Reading a nanobody interface against RGS4, mutation by mutation

The starting design is a 122-residue nanobody set against the RGS domain of chicken regulator of G-protein signaling 4 (RGS4). Every structure and effect reported here comes from computer prediction, and none has been measured. Residues are numbered sequentially along each chain, without an antibody numbering scheme.

Target: SLENLIHHDRGLAAFRAFLKSEYSEENIEFWVSCEDYKKTKSPAKLSTKARKIYDEFISVQATKEVNLDSCTREKTSHNMLEPTLSCFDEAQRKIFTLMEKDSYRRFLKSPYLDLVS

Starting design: QVQLVESGGGVVQAGGSLRLSCAASGSDYRIYVMAWYRQAPGNVRRLVAAIKTAGGETNYEDSVRGRFTISRDNAENTVSLQMNSLKPEDTAIYYCNVMSYYTETGERYESWGQGTQVTVSS

Folding the sequences together gives this model.
Amino acid sequence: SLENLIHHDRGLAAFRAFLKSEYSEENIEFWVSCEDYKKTKSPAKLSTKARKIYDEFISVQATKEVNLDSCTREKTSHNMLEPTLSCFDEAQRKIFTLMEKDSYRRFLKSPYLDLVS
Amino acid sequence: QVQLVESGGGVVQAGGSLRLSCAASGSDYRIYVMAWYRQAPGNVRRLVAAIKTAGGETNYEDSVRGRFTISRDNAENTVSLQMNSLKPEDTAIYYCNVMSYYTETGERYESWGQGTQVTVSS
């Protein structure tokens, strides 16, 4: 499964390389950044870390904009008013589902799968 | 749906320059990659250059690196390919290619232009 693949170091690296070949590595980078964000232990740092992720991946001016639908993007924008540990959860889930339905299926048929073994 | 209008092709002497343009229009999408491909007679279509709309990262085929420059107009969803030091082996039909996602769902789709001829004479 995609979940098993990306929890394996070689699996993550191979999938990231595949997404780079399709110009969509931002999607997996966002997912990984959200996992790291949820490990934040200091409430004082949440707002700063959330803003960094939002500006990098979610904003319409983002340098690593992910393929997020406008509804979820708007909801995530509203969450930035008072960021919580869960403020990216819906966006993260949507991006994972997109990769699972589309990019992951192509990855399984690609030469990049050979890099996992 | 994205519509693509290409321009700028033509006939040029070896060593010369041309600039190709491609303007994207339509609604309900966000473009994330704009690219140029080319197809010489009897060959498959191959990537020439690509630019990501976010961040502006570029990628070039080795044979054009240093001679061709891909760029995007900030305001217009327009991609250009500046082709300098043209060689006869650059002769091909050049196609604009755009990768987009639907704003309603996030699902990706790909669009192609009709192609523009570039002919480099010796």

All three binder loops reach the target. In CDR1, Arg30 forms a salt bridge with target Glu65. The binder's Val33, Ala50, Lys52 and Asn59 gather around target Tyr23, while Lys52 also pairs with target Glu25 and Glu26. In CDR3, Tyr101 hydrogen-bonds to target Glu65 and Arg73 and lies against Asn67, Thr103 meets target Ser70, and Arg108 pairs with target Asp102. Each variant is made from, and compared with, the best design so far, called the working design.

What happens with Y32S/A50V, which shrinks a CDR1 side chain and enlarges one in CDR2? Result: the pair is predicted to improve binding. Tyr32 only grazed the target, and Ser32 makes no lasting contact. Val50 rests on target Tyr23 as alanine did, but offers the ring more nonpolar surface. Binder Arg108 gains a salt bridge and a hydrogen bond with target Glu22, while Asn59 loses its bond to Tyr23. This variant alone cannot divide the credit. Both mutations enter the working design.

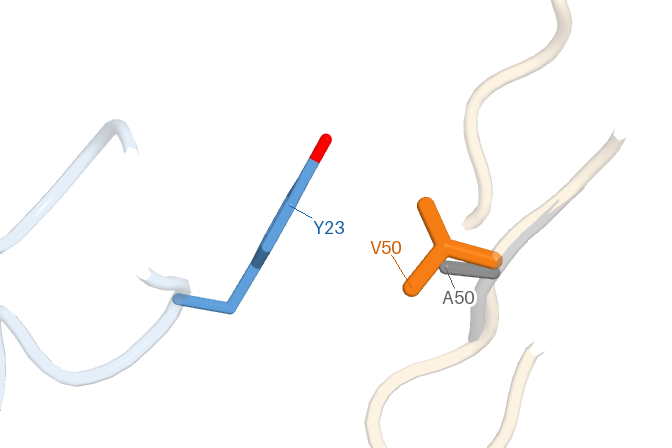
A50V beside target Tyr23, with the old side chain gray, the new one orange and target residues blue. These views use one predicted model apiece and draw its polar contacts as dashes; only those that persist from model to model count as bonds in the text.

How does Y101R in CDR3 fare? Result: computed binding goes down sharply. Tyr101 hydrogen-bonded to target Glu65, Arg73 and the Val66 backbone, and leaned on Asn67. The variant has no reliable pose, so new contacts cannot be read. Arginine might suit Glu65, but it lacks the ring and would bring positive charge near Arg73.

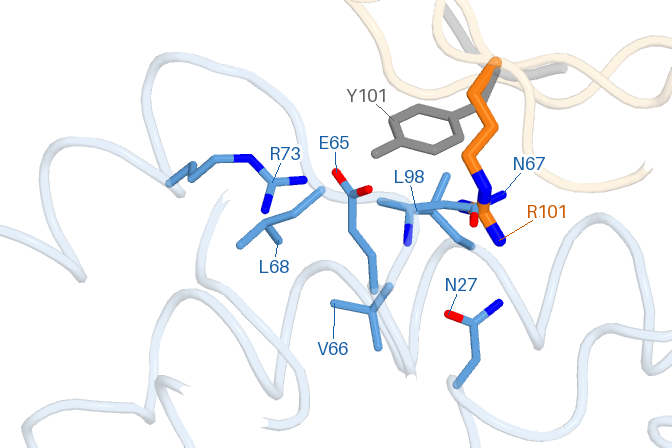
Y101R laid onto the earlier pose, near target Glu65, Asn67 and Arg73.

What does K52Y do in CDR2? Result: it is predicted to impair binding severely, and no dependable pose emerges. Lys52 paired with Glu25 and Glu26 on a target helix. A neutral tyrosine cannot form salt bridges, which probably explains the loss.

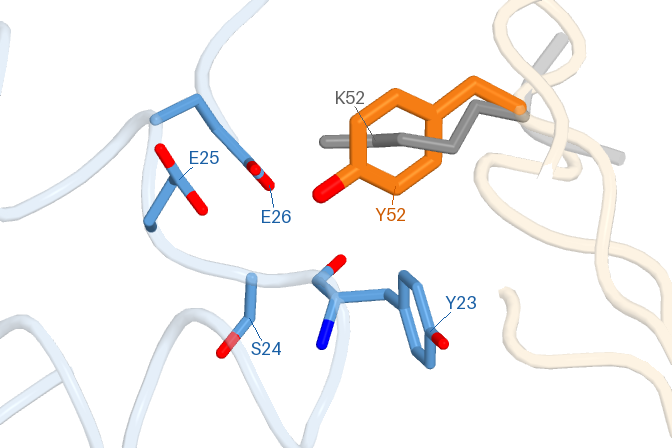
K52Y with target Tyr23, Ser24, Glu25 and Glu26.

And K52Y/T105Y, which adds a CDR3 mutation? Result: binding is again predicted to diminish greatly, with the pose uncertain. Thr105 only brushed target Asp69 and Leu98. Since K52Y is damaging by itself, we learn only that Tyr105 does not compensate.

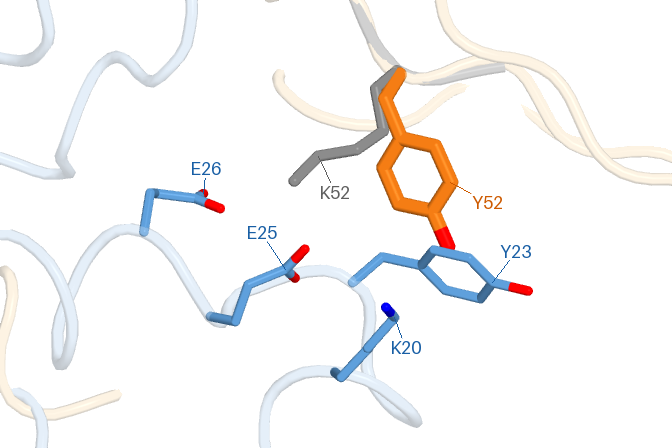
K52Y laid onto the earlier pose, near target Lys20, Tyr23, Glu25 and Glu26.

What follows from V50A, restoring the original alanine while keeping Ser32? Result: computed binding falls steeply. Alanine still touches target Tyr23, and binder Asn59 regains its hydrogen bond there, but that does not make up the difference. This isolates position 50: valine matters in this background, plausibly because it fills the space beside the ring better.

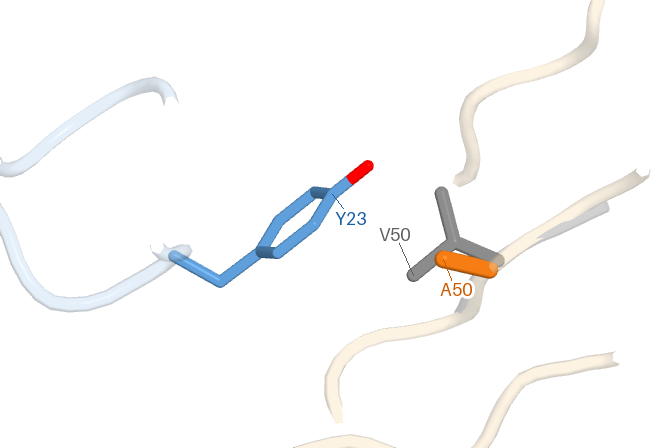
V50A next to target Tyr23.

What is the effect of T103L in CDR3? Result: it is predicted to boost binding. Leucine keeps the backbone-to-backbone hydrogen bond with target Ser70, though the other bond to that serine disappears. Binder Gly106 now bonds through its backbone to target Asn67, and Arg108 settles against Asn67, giving up its bond to the Glu22 backbone. Leucine shows no new contact itself, so the benefit may come from how the loop sits. T103L joins the working design.

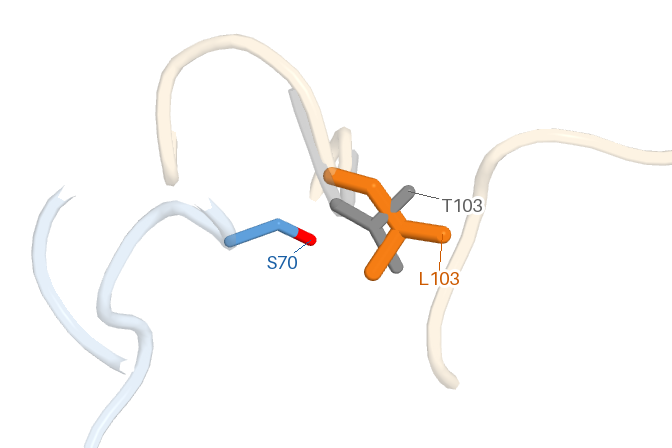
T103L beside target Ser70.

How does the target respond to Y101K/E107R, which puts more positive charge on CDR3? Result: the pair is predicted to be very harmful, and the binder cannot be placed with confidence. Lysine removes the ring and hydroxyl that engaged target Glu65, Asn67 and Arg73. Glu107 lay at the fringe of target Leu98 and Lys101, where arginine could meet repulsion. Either mutation may contribute.

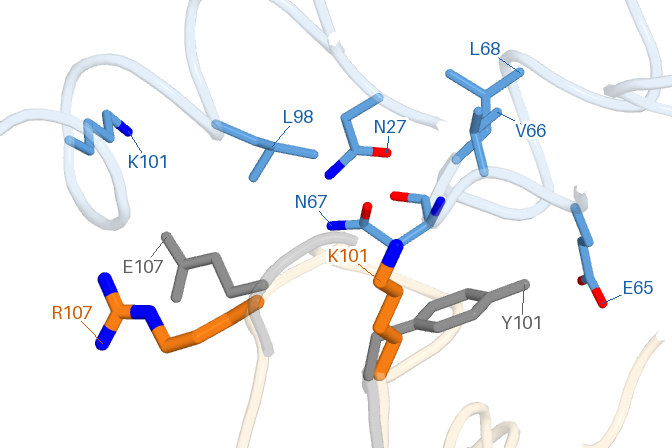
Y101K/E107R laid onto the earlier pose, with target residues including Glu65, Asn67, Leu98 and Lys101.

What about R30Y/G106T, in CDR1 and CDR3? Result: computed binding drops a long way, leaving no trustworthy pose. Arg30 paired with target Glu65 and hydrogen-bonded to the Val60 backbone, and tyrosine lacks its charge. Threonine adds a branch where the Gly106 backbone approached target Asn67. The two effects cannot be separated.

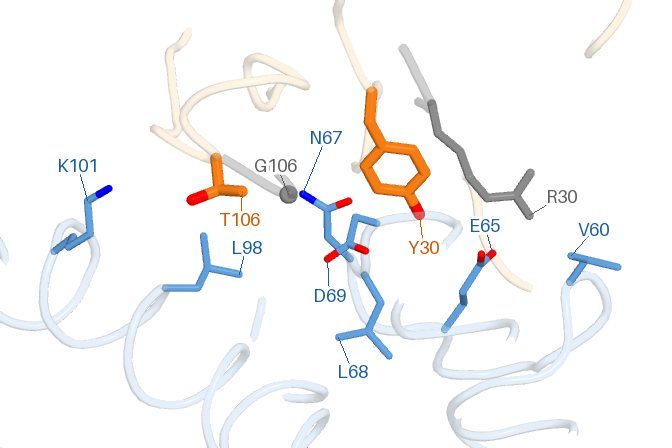
R30Y/G106T with target residues including Val60, Glu65 and Asn67.

What does G106I do by itself? Result: it is predicted to diminish binding greatly. Isoleucine trades the backbone bond to target Asn67 for packing against Asn67, Lys94 and Leu98, and binder Tyr101 and Arg108 find new packing too. However, Tyr101 loses its bonds to target Glu65 and Arg73, and Ala54 leaves target Thr63. The added bulk seems to displace more valuable contacts.

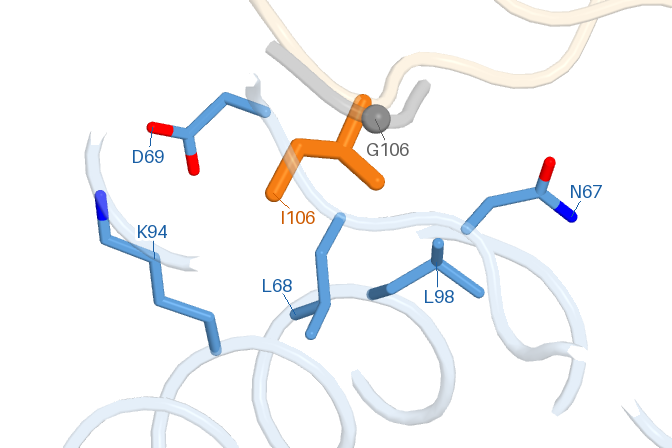
G106I among target Asn67, Lys94, Leu98 and their neighbors.

How does G55D/Y101F, in CDR2 and CDR3, compare? Result: computed binding goes down. Phenylalanine still lies on target Asn67 but has no hydroxyl to bond with Glu65 and Arg73. Binder Gly106 and Arg108 also lose hold of Asn67, although Asn59 bonds to target Tyr23 again. Asp55, like the glycine, hardly reaches target Thr63. The missing hydroxyl is the likelier cause, though it is not tested alone.

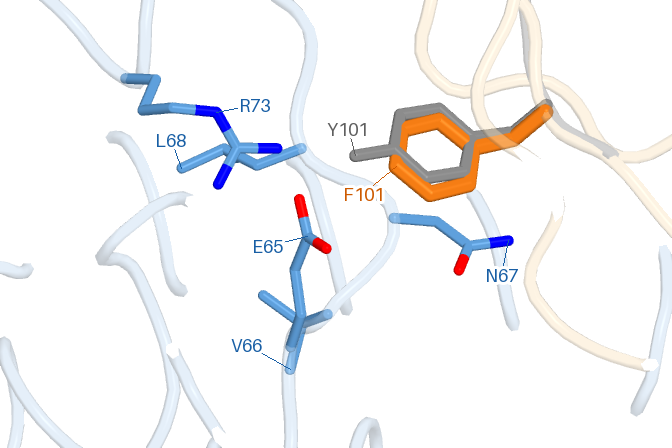
Y101F with target Glu65, Val66, Asn67, Leu68 and Arg73.

What comes of R30I/Y101G? Result: the variant is predicted to impair binding heavily and has no credible pose. Both original side chains engaged target Glu65. Isoleucine cannot pair with its charge, and glycine has nothing to reach it with, so this part of the target presumably loses its partners.

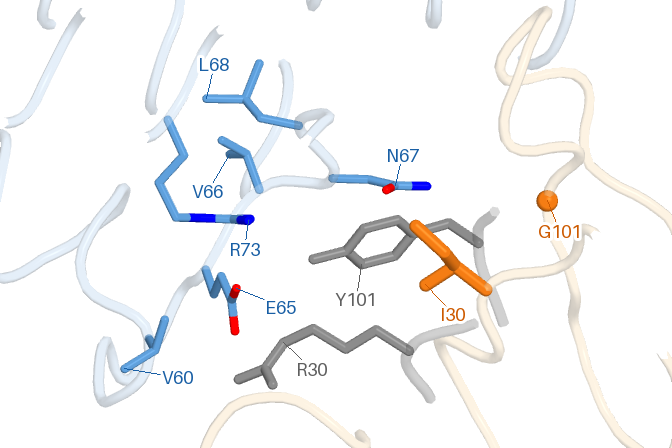
R30I/Y101G with target residues including Val60, Glu65, Asn67 and Arg73.

What happens when N59W/T105M enlarges side chains in CDR2 and CDR3? Result: computed binding plunges, and the pose is unresolved. Asn59 had only glancing contact with target Tyr23, as did Thr105 with target Asp69 and Leu98. Crowding is possible, but such faint contacts do not explain the outcome.

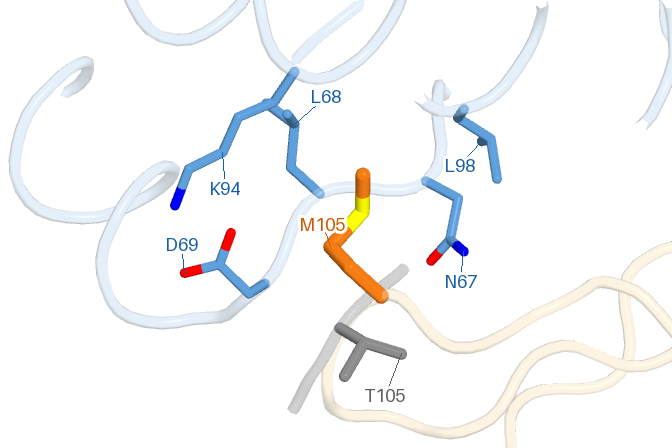
T105M near target Asn67, Asp69, Lys94 and Leu98.

How does K52R/E107D, which preserves both charges, fare? Result: it is predicted to be harmful. Arg52 keeps the salt bridges to target Glu25 and Glu26 and adds packing on Tyr23, while Asp107 pairs with target Lys101. Yet binder Gly106 and Arg108 let go of target Asn67, and Arg108 returns to the Glu22 backbone. Losing that CDR3 arrangement may outweigh the gains, though neither mutation can be singled out.

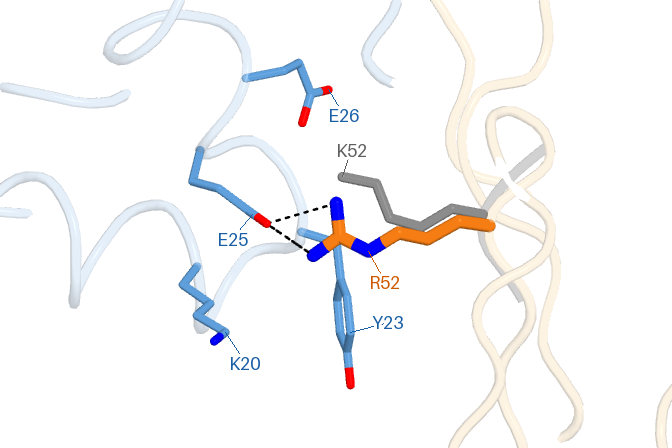
K52R with target Lys20, Tyr23, Glu25 and Glu26.

What does Y101A do on its own? Result: computed binding goes down drastically, without a reliable pose. A methyl group can neither cover target Asn67 like a ring nor bond to Glu65 and Arg73. With no new charge and no second mutation involved, this points to the tyrosine itself as important.

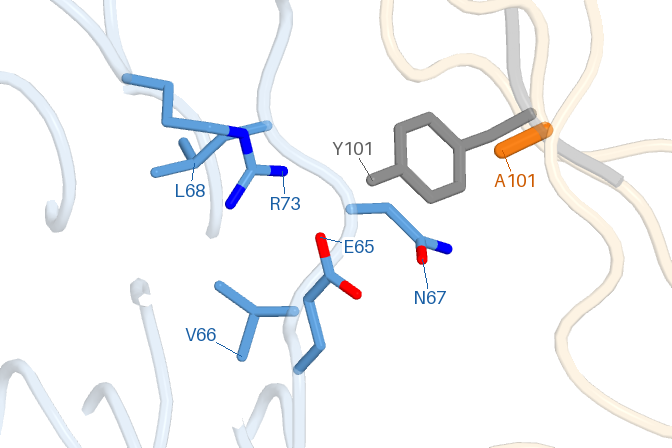
Y101A with target Glu65, Val66, Asn67, Leu68 and Arg73.

What is the outcome of L103N/T105L in CDR3? Result: the pair is predicted to impair binding greatly. The binder shifts, Asn103 loses the backbone bond to target Ser70, and Leu105 merely skims target Lys101. Binder Tyr101 parts from target Glu65 and Arg73, and Ala54 from Thr63. A new bond from Lys52 to the target's Tyr23 backbone evidently cannot offset this. Either mutation could drive the shift.

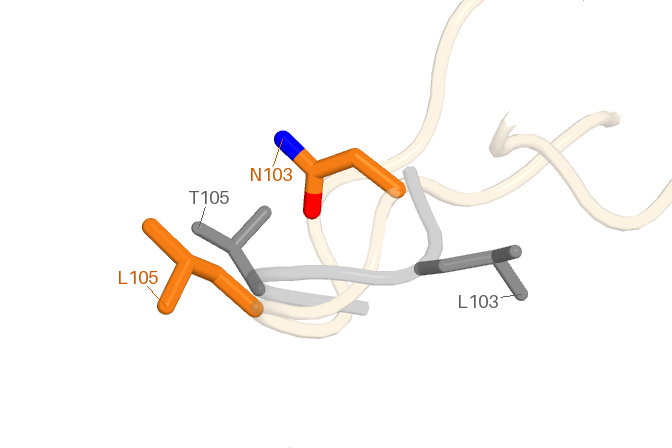
L103N/T105L, with the old binder laid onto the new pose and no target residue close enough to draw.

How does R108Y in CDR3 affect things? Result: it is predicted to be highly harmful, and no convincing pose is found. Arg108 lay against target Asn67, and in earlier designs it paired with target Asp102 or Glu22. Its flexibility and positive charge may suit these acidic surroundings better than a rigid, neutral ring.

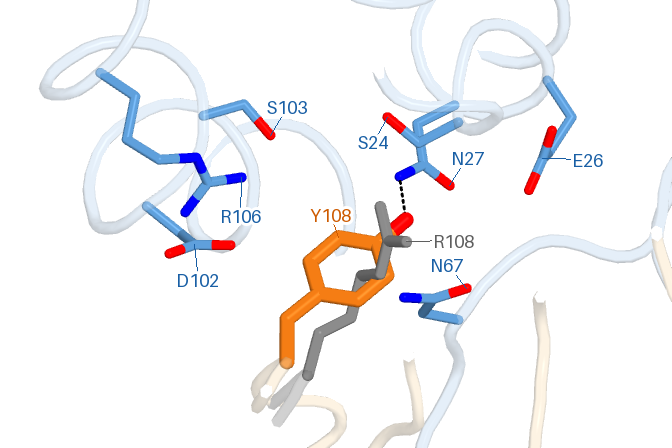
R108Y with target residues including Glu26, Asn67 and Asp102.

What about R30K/G55F, in CDR1 and CDR2? Result: the pair is predicted to diminish binding. Lys30 keeps the packing and salt bridge with target Glu65 but loses the bond to the Val60 backbone, perhaps because it is shorter than arginine. Phe55 rests on target Thr63 while binder Ala54 comes away from it. Either exchange could account for the cost.

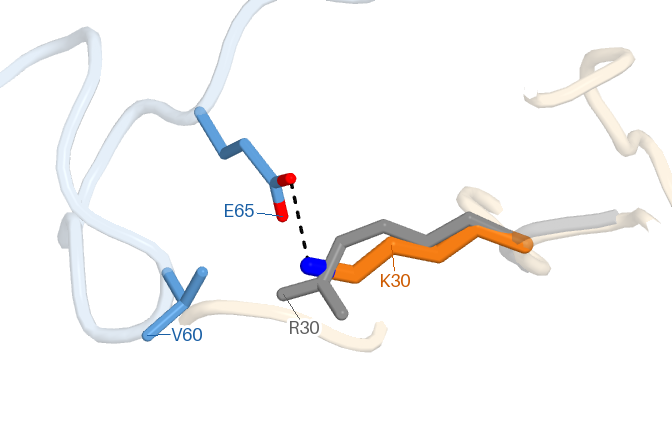
R30K beside target Val60 and Glu65.

What does E57Y change in CDR2? Result: it is predicted to be harmless, with computed binding about level. Glu57 sat close to the like charge of target Glu25. Tyrosine removes that pairing and lies on target Tyr23, and binder Lys52 gains a bond to the Tyr23 backbone. The contacts do not explain why no gain follows. The working design keeps Glu57.

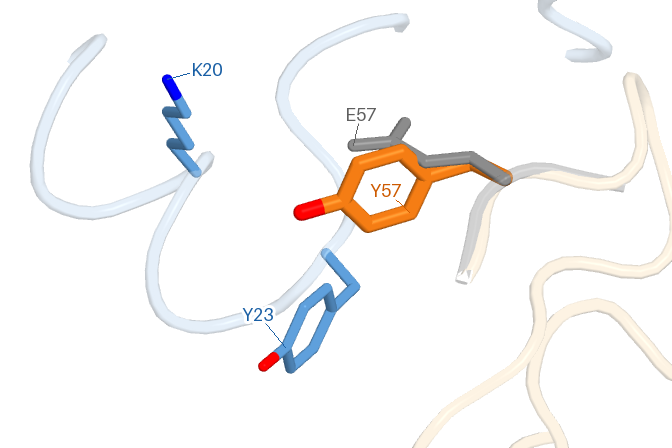
E57Y with target Lys20 and Tyr23.

The best design overall carries Y32S/A50V/T103L. It has a confidently modelled interface and is predicted to bind better than the starting design.

Final design: QVQLVESGGGVVQAGGSLRLSCAASGSDYRISVMAWYRQAPGNVRRLVAVIKTAGGETNYEDSVRGRFTISRDNAENTVSLQMNSLKPEDTAIYYCNVMSYYLETGERYESWGQGTQVTVSS

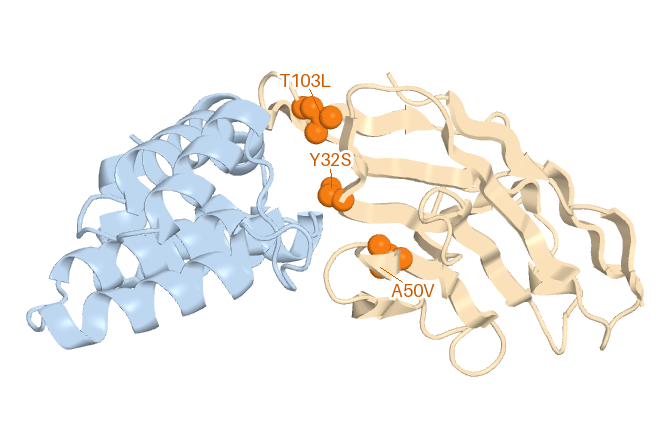
The whole final complex, with the target pale blue, the binder pale orange and side chains that differ from the start as orange spheres.

What does this target want from a binder? The predictions favor tyrosine at binder position 101, with its ring on target Asn67 and its hydroxyl serving Glu65 and Arg73. They favor a positive side chain at 52, lysine in the best design, for target Glu25 and Glu26, and valine over alanine at 50 against target Tyr23. Arginine is preferred at 108 near target Asn67, and probably at 30 for target Glu65 and Val60, although position 30 is never changed alone. Leucine at 103 and glycine at 106 appear to let the CDR3 backbone meet target Ser70 and Asn67, while position 57 accepts glutamate or tyrosine.

The predictions argue against replacing Tyr101, putting tyrosine at 52 or 108, or adding bulk at 106. Larger residues at 105 are also suspect, though they are only tried alongside other mutations. New packing or an extra salt bridge is not expected to help if the existing CDR3 contacts are lost along the way.